Researcher: A tyrosine sits at the heart of this site, with several binder residues gathered around its ring. The target is an OmpH family outer membrane protein from Bacteroidales, possibly one domain of it, and the binder is a 78-residue minibinder.

Target sequence: MTRKIALILTIAFLPFFAKAQEVKMGYINSNEVMMLMPEVSDVEKQIAELNEKNQKYLEQMANEIQTKATKYEQERETLTESIRKATEDELNSMYSRYQTTQQTMAQDAQAQQMKLIEPLREKLLAAIDAVAKKNNLYFVFDLASGGVVYKSDKAVDVTSMVKKELGILQ

Starting binder: SRIKKLKKKLKAFKKLVERYEDDDDDDLGKIFKMMAEILKDLLEFQRQNDNPYANLRQIINQYFFGGDDDDKKKKKKQ

This is the structural model for those sequences.
């Protein structure tokens, strides 16, 4: 009697241990957390200032091109062939410089944005790592990546926990 | 704001470039002037948006470097 009861209890425990080995998955809305980090305000200001300076410089270049192109269109028929050619060459050079400058500014703006965001991203990843370890999560998926098409109620939403880890009061 | 006026101006520029490619050299002054007007219009439109470089790149790529291939012409190198 007692041996059969002990064996039954042992067999009944085996499914419990198998369930205890489940892989826990978490998910986060990283965009929600990043928008609340206090450092993001300074990053946005620096990016906005760079974009404004670039915009003003491109506007100055476009105004110079417009002035010269408008004058050329109005006066072209009264100019000699050699002056027409020289003016057209200058206008082509001005347009080429505008396009190169715009492309360089766009590349520099992207690089500067990445450089300014990297410390915030590193801080966020460290907070996610800490929360995942505290909750025994094997993976944390980012909803902002766009690759999560389904999550069950058993998946752990770590967004609020990561906010608390970062000291964000909400 | 609407970009309908800019699209109309870009269509007119496309026709002008097509005439130039058909050996009508008298249009070069008009081409340079219209290019400058388009650049200024793009910059003004871009000021009204949150990401000016993304919008400018998209419009330029559509009309000068991509989009419909029938718009790619022997535009003089800039």
């Amino acid at each position: 009697m007692t041996r059969k009861i002990a064996l039954i209890l042992t067999i009944a425990f085996l499914p419990f241990f198998a369930k205890a080995q489940e892989v826990k998955m978490g998910y986060i809305n990283s965009n929600e957390v990043m928008m609340l980090m206090p450092e993001v305000s300074d990053v946005e200001k620096q990016i906005a200032e760079l974009n404004e300076k670039n915009q003003k410089y491109l506007e100055q270049m476009a105004n110079e091109i417009q002035t010269k192109a408008t004058k050329y269109e109005q006066e072209r028929e009264t100019l000699t062939e050699s002056i027409r050619k020289a003016t057209e060459d200058e206008l082509n050079s001005m347009y080429s410089r505008y396009q190169t400058t715009q492309q360089t500014m766009a590349q520099d703006a992207q690089a500067q944005q990445m450089k300014l965001i990297e410390p915030l991203r590193e801080k966020l990843l460290a907070a996610i790592d800490a929360v995942a370890k505290k909750n025994n999560l094997y993976f944390v998926f980012d909803l902002a990546s766009g690759g999560v098409v389904y999550k069950s109620d058993k998946a752990v939403d770590v967004t609020s926990m990561v906010k608390k880890e970062l000291g964000i009061l909400q | 704001s609407r970009i309908k006026k800019l699209k109309k101006k870009l269509k007119a520029f496309k026709k002008l470039v097509e005439r130039y490619e058909d050996d009508d050299d008298d249009d070069l002054g008009k081409i340079f002037k219209m290019m400058a007007e388009i650049l200024k219009d793009l910059l003004e439109f871009q000021r009204q948006n949150d990401n000016p470089y993304a919008n400018l790149r998209q419009i330029i790529n559509q009309y000068f470097f991509g989009g419909d291939d029938d718009d790619k012409k022997k535009k003089k190198k800039q």

Modeller: That tyrosine is target Y95, which the binder's second helix meets through F32, M35 and A36. Every structure and binding effect here is predicted, not measured.

Researcher: How does a binder with L39->M and Q78->L stack up against the start?

Modeller: Roughly level in predicted binding, so the start remains the incumbent. Binder L39 rests on target Y98. In a shifted pose, the longer methionine also reaches target A62, I65 and Y95, to no net benefit. The binder's last residue has no steady contact either way.

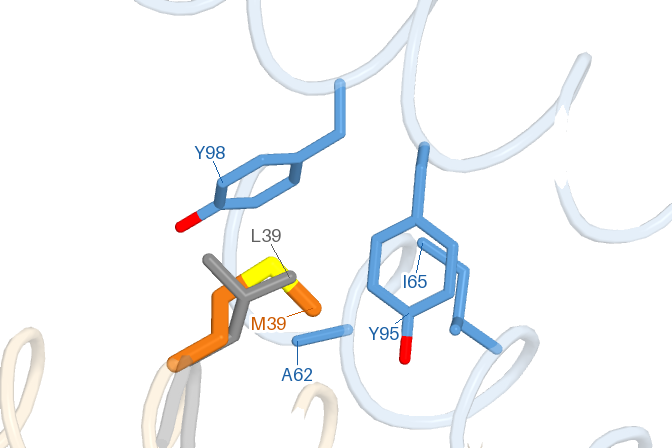
L39->M beside target A62, I65, Y95 and Y98, with the old side chain gray, the new one orange and target residues blue. Only one of the repeated predictions is pictured each time, with dashes for its possible hydrogen bonds; only those that persist from model to model count as bonds in the text.

Researcher: Up, down or flat after K40->L and F65->Y?

Modeller: Up, by prediction, and both swaps carry forward. Leucine keeps the lysine's packing on target A62 and Q66 but gives up hydrogen bonds to N63 and Q66. On the binder's third helix, F65 has no steady partner, whereas tyrosine, with its added hydroxyl, hydrogen bonds to target D142 and lies against A144 and S145. Either swap could be responsible.

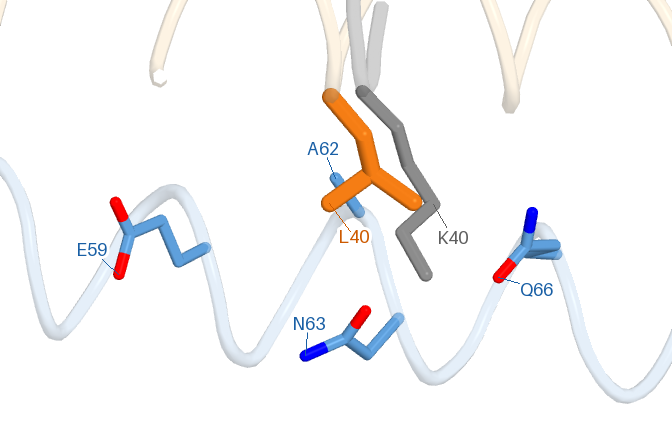
K40->L beside target E59, A62, N63 and Q66.

Researcher: Should A36->Q with R47->Y keep, gain or lose binding?

Modeller: It is expected to lose a great deal, and no reliable pose emerges. Binder A36 fits against target I65 and Q66, while R47 forms salt bridges with target E52 and E59. Glutamine may crowd a snug spot, and tyrosine removes the positive charge, but I can't separate the effects.

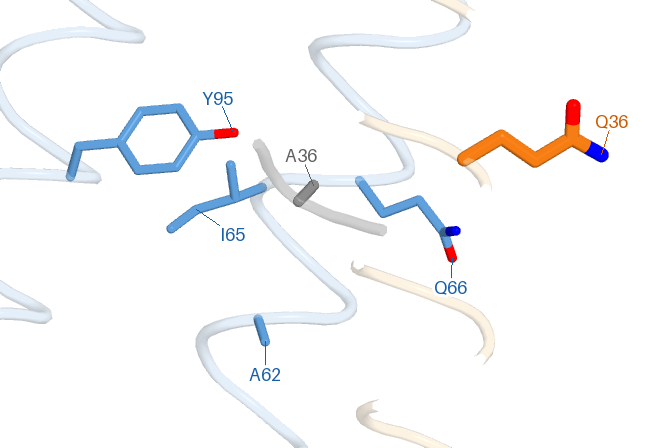
A36->Q laid onto the earlier pose, beside target A62, I65, Q66 and Y95.

Researcher: Would I regret ordering L39->I with K72->A?

Modeller: Not really; predicted binding is about unchanged, and the incumbent stays. Isoleucine lies on target Y95 and Y98 just as leucine does, so this spot seems to accept various hydrophobic shapes. Binder K72 only grazes target Q110, leaving alanine little to lose.

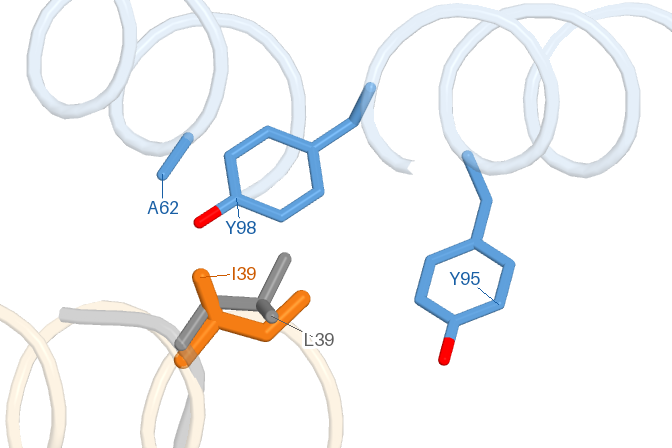
L39->I beside target A62, Y95 and Y98.

Researcher: How does I59->R alone compare with the incumbent?

Modeller: About even in the model, so it isn't kept. On the third helix, isoleucine packs against target I47, Q113 and I117. Arginine trades that for a hydrogen bond to Q113, while binder L56 picks up target I117, which may compensate.

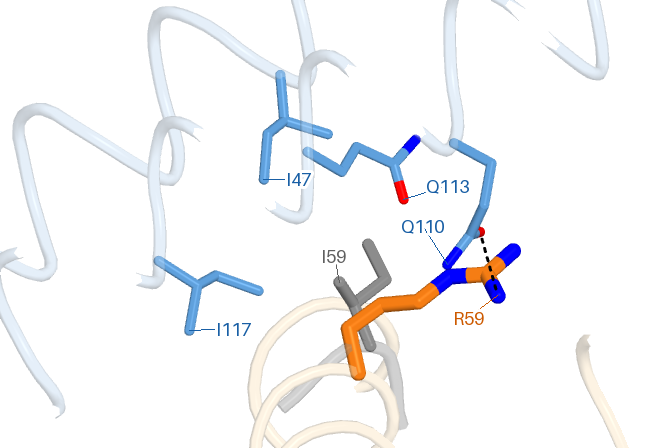
I59->R beside target I47, Q110, Q113 and I117.

Researcher: Which way does binding go with G29->S?

Modeller: Up, in the prediction, making this the incumbent. Glycine, early in the second helix, merely brushes the target. Serine settles against target Y72 and E73, and binder D27 gains a salt bridge to target R76, though it also nears the like-charged E77. A small side chain plausibly fills a gap and makes the helix less floppy.

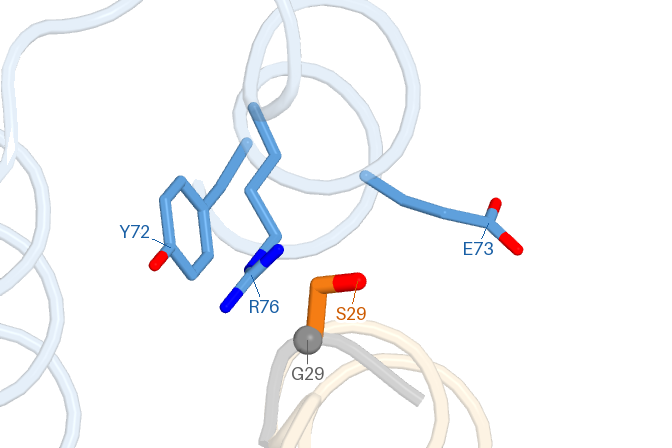
G29->S beside target Y72, E73 and R76.

Researcher: Is I59->L with Y65->K expected to keep, gain or lose binding?

Modeller: Likely to keep it, without displacing the incumbent. Leucine holds target Q113 and I117 but lets go of I47. Lysine touches only target S145, giving up the tyrosine's hydrogen bond to D142, so that bond looks dispensable here.

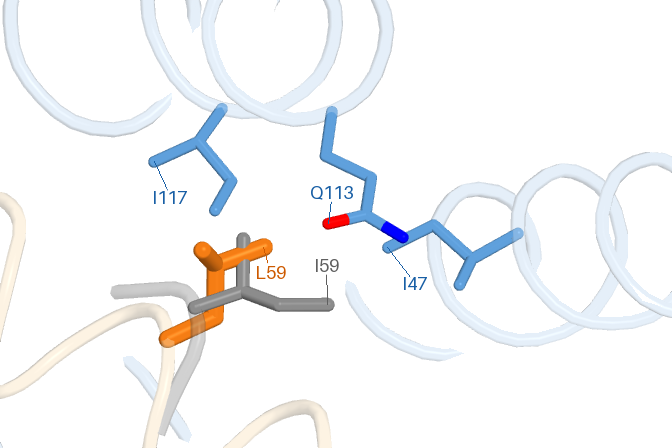
I59->L beside target I47, Q113 and I117.

Researcher: Would ordering D26->E with Y53->R be a mistake?

Modeller: No, predicted binding improves, and both are adopted. Binder Y53 simply leans on target M35. Arginine keeps that, hydrogen bonds to the M35 backbone and forms a salt bridge with target E44. Binder D26 skims target R76, and E26 has no steady partner.

The pose also shifts. Binder D27 leaves target R76, while the first helix engages: binder R2, F13 and Y20 meet target E59, Q66 and E73, respectively. Arginine is the more obvious contributor, but it isn't isolated.

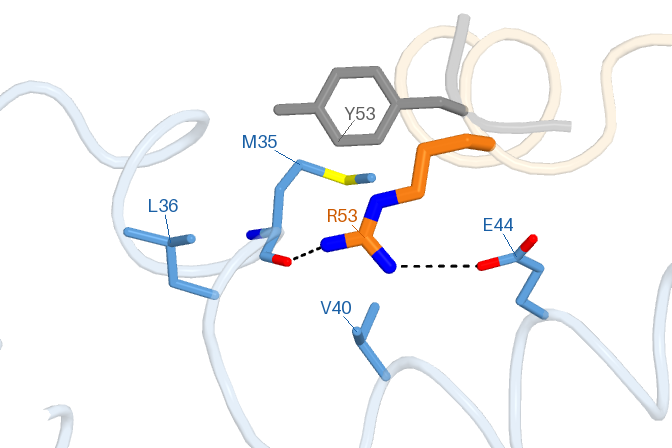
Y53->R beside target M35, L36, V40 and E44.

Researcher: Where does N49->Y with R53->W stand against the incumbent?

Modeller: Far behind in predicted binding. Binder N49 touches target N51 and hydrogen bonds to target Q55, whereas tyrosine finds no steady hold. Tryptophan still rests on target M35 but loses the backbone bond and the E44 salt bridge. The pose moves and those first-helix contacts go. Bulk seems a poor substitute for these polar links.

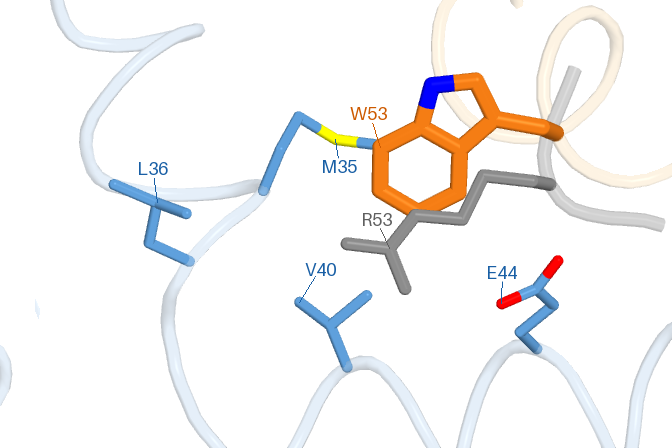
R53->W beside target M35, L36, V40 and E44.

Researcher: Up, down or flat for L42->Y with N49->Y?

Modeller: Down, as modelled. Binder L42 sits on target L58 and E59, while its replacement lies on Q55 and E59. Y49 touches target A48, N51 and E52 but lacks the hydrogen bond to Q55. Binder D41 and F45 lose contacts too, so the rings may disturb the helix's fit. N49->Y is common to this loss and the previous one, which is suggestive but not proof.

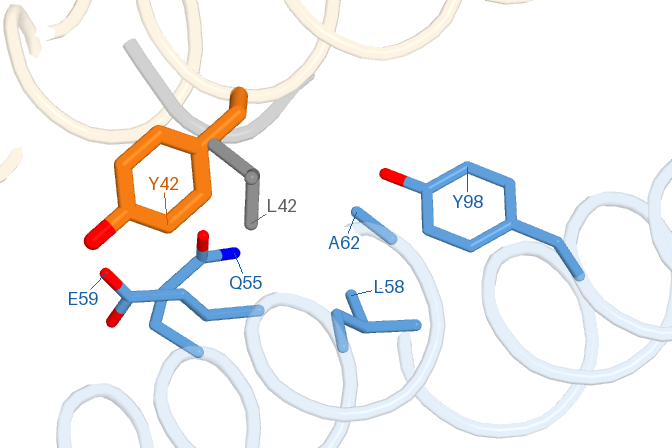
L42->Y beside target Q55, L58, E59, A62 and Y98.

Researcher: On the present incumbent, does I59->R keep, gain or lose binding?

Modeller: It is predicted to keep it, and again isn't adopted. Arginine drops target I47 and I117 and just rests against Q113. Salt bridges appear elsewhere, including binder R19 with target E73, perhaps offsetting the lost packing.

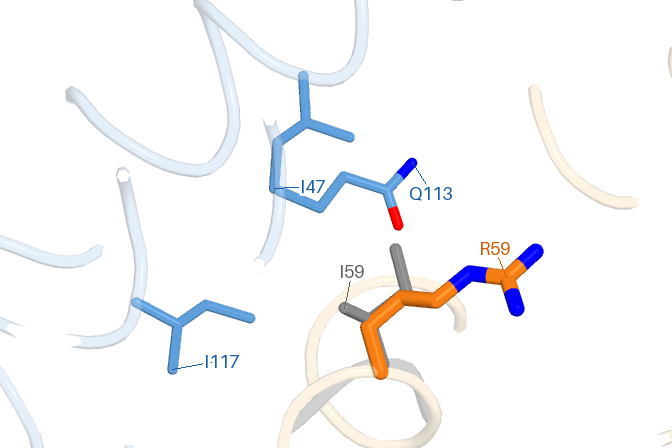
I59->R beside target I47, Q113 and I117.

Researcher: Is N49->R with Y63->Q an order I'd regret?

Modeller: Not really; computed binding holds steady, as does the incumbent. Arginine preserves the hydrogen bond to target Q55 and contacts N51 and E52. Glutamine retains the tyrosine's packing on target M114 and I117, though not R121, so a ring seems optional there.

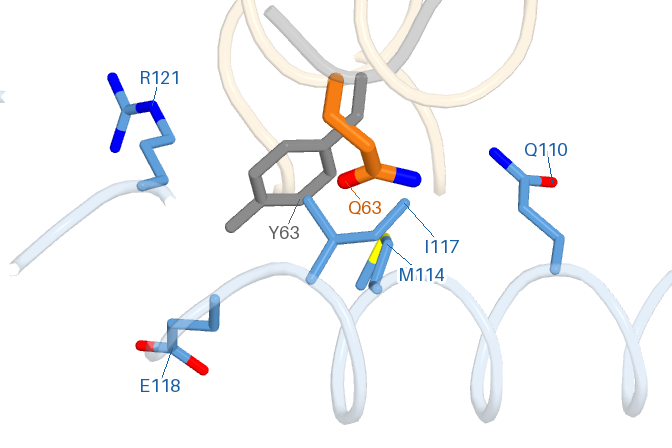
Y63->Q beside target Q110, M114, I117, E118 and R121.

Researcher: How does Q46->N with Y63->K measure up?

Modeller: Behind the incumbent, by prediction. Binder Q46 hydrogen bonds to target Q55, which the shorter asparagine scarcely reaches. Lysine keeps target M114 but loses I117 and R121, and its charge may sit badly near that arginine. The pose shifts and the first-helix contacts are lost. Either swap could be the cause.

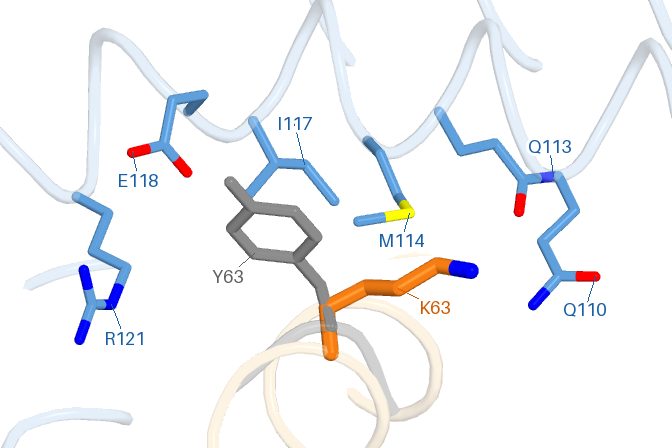
Y63->K beside target Q110, Q113, M114, I117, E118 and R121.

Researcher: Does binding rise, fall or stay flat with Q48->D and D71->E?

Modeller: It falls in the model. Binder Q48 only grazes target N51, and D48, D71 and E71 have no steady partners, so local contacts don't explain it. The pose changes, again shedding the first-helix contacts.

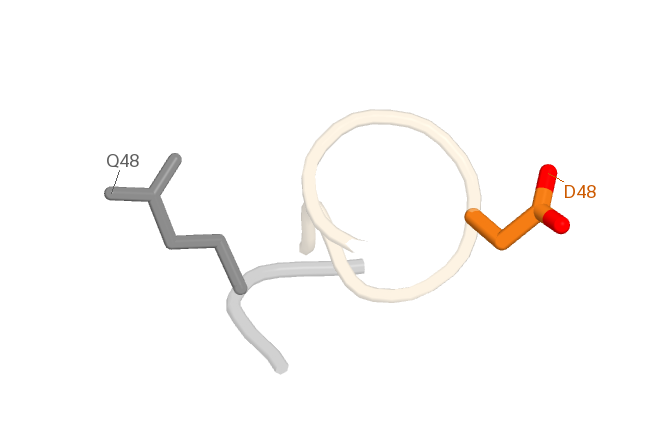
Q48->D with the old binder laid onto the new pose and no target residue near enough to draw.

Researcher: Keep, gain or lose with D25->Y and F45->L?

Modeller: Likely to lose binding. Binder D25, in a loop, has a salt bridge to target R76, and F45 covers target N54, Q55 and L58. Neither replacement holds a steady contact. Binder D27 takes over R76 in a shifted pose, but the first-helix contacts disappear. The blame can't be divided.

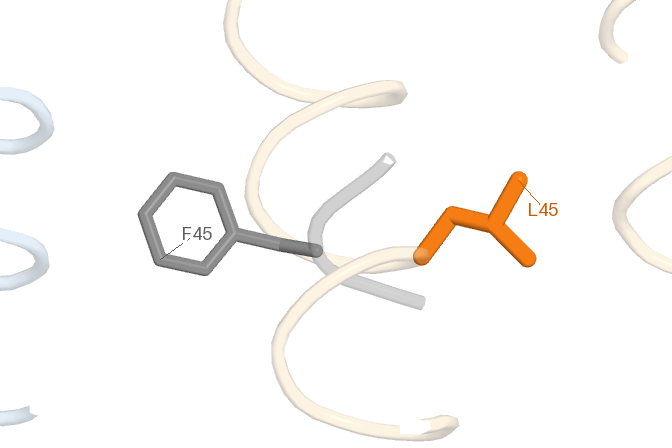
F45->L with the old binder laid onto the new pose and no target residue near enough to draw.

Researcher: Would I be sorry to order L42->E with L56->Y?

Modeller: Not really; predicted binding is much the same, so the incumbent stands. Glutamate barely reaches target L58 and E59, where leucine packs. Tyrosine keeps L56's contacts with target M35, V40 and E44, adds V43 and I117, and hydrogen bonds to the target M34 backbone. A gain there may cancel a loss at binder position 42.

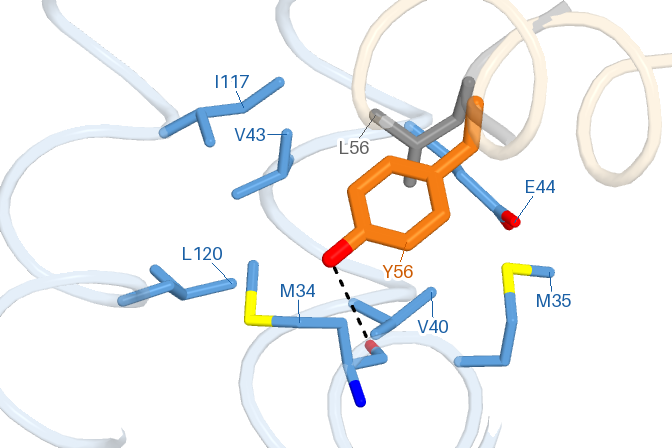
L56->Y beside target M34, M35, V40, V43, E44, I117 and L120.

Researcher: How does F45->I with N55->Q stack up?

Modeller: Ahead in predicted binding, and both swaps are kept. Isoleucine retains only target Q55 from the phenylalanine's contacts. Binder N55 hardly touches target I47 and N51, but the longer glutamine hydrogen bonds to N51. Binder I38 gains target I65, while binder R2 loses its salt bridge. The added reach may help, though neither swap is tested alone.

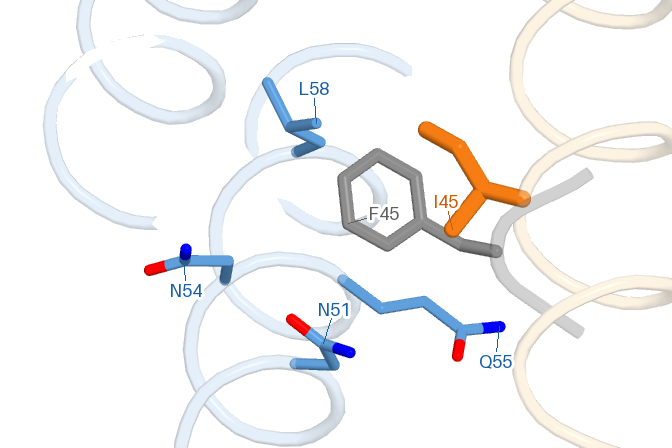
F45->I beside target N51, N54, Q55 and L58.

Researcher: Which design is best overall?

Modeller: That one, predicted to bind far better than the start, with a confident interface. It carries D26->E, G29->S, K40->L, F45->I, Y53->R, N55->Q and F65->Y.

Final binder: SRIKKLKKKLKAFKKLVERYEDDDDEDLSKIFKMMAEILLDLLEIQRQNDNPRAQLRQIINQYFYGGDDDDKKKKKKQ

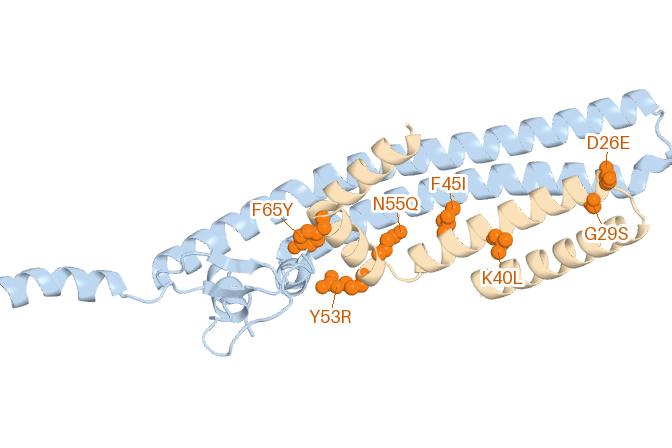
The final complex, with the target pale blue, the binder pale orange and side chains that differ from the start as orange spheres.

Researcher: So what does this target want?

Modeller: The predictions favor hydrophobic side chains along its helices. Binder I31, M34 and I38 cover the stretch around target Y72, L91, Y95 and Y98, while binder L56, I60, Y63 and F64 cover the patch around target M34, M35, V40 and I117. Binder position 59 tolerates variety. Serine is preferred to glycine at binder 29, although its contacts don't persist in the final pose.

They also favor polar partners with enough reach: an acid near target R76, arginine at binder 53 for target E44, hydrogen bonding from binder 46 and 49 to target Q55, and glutamine at binder 55 for target N51.

With the caution that these losses come from paired swaps, the predictions argue against putting aromatic rings in place of binder D25, R47, N49 or R53, enlarging A36, or shortening Q46. Designs that give up the first helix's contacts with target Q66 and E73 also fare worse in the model.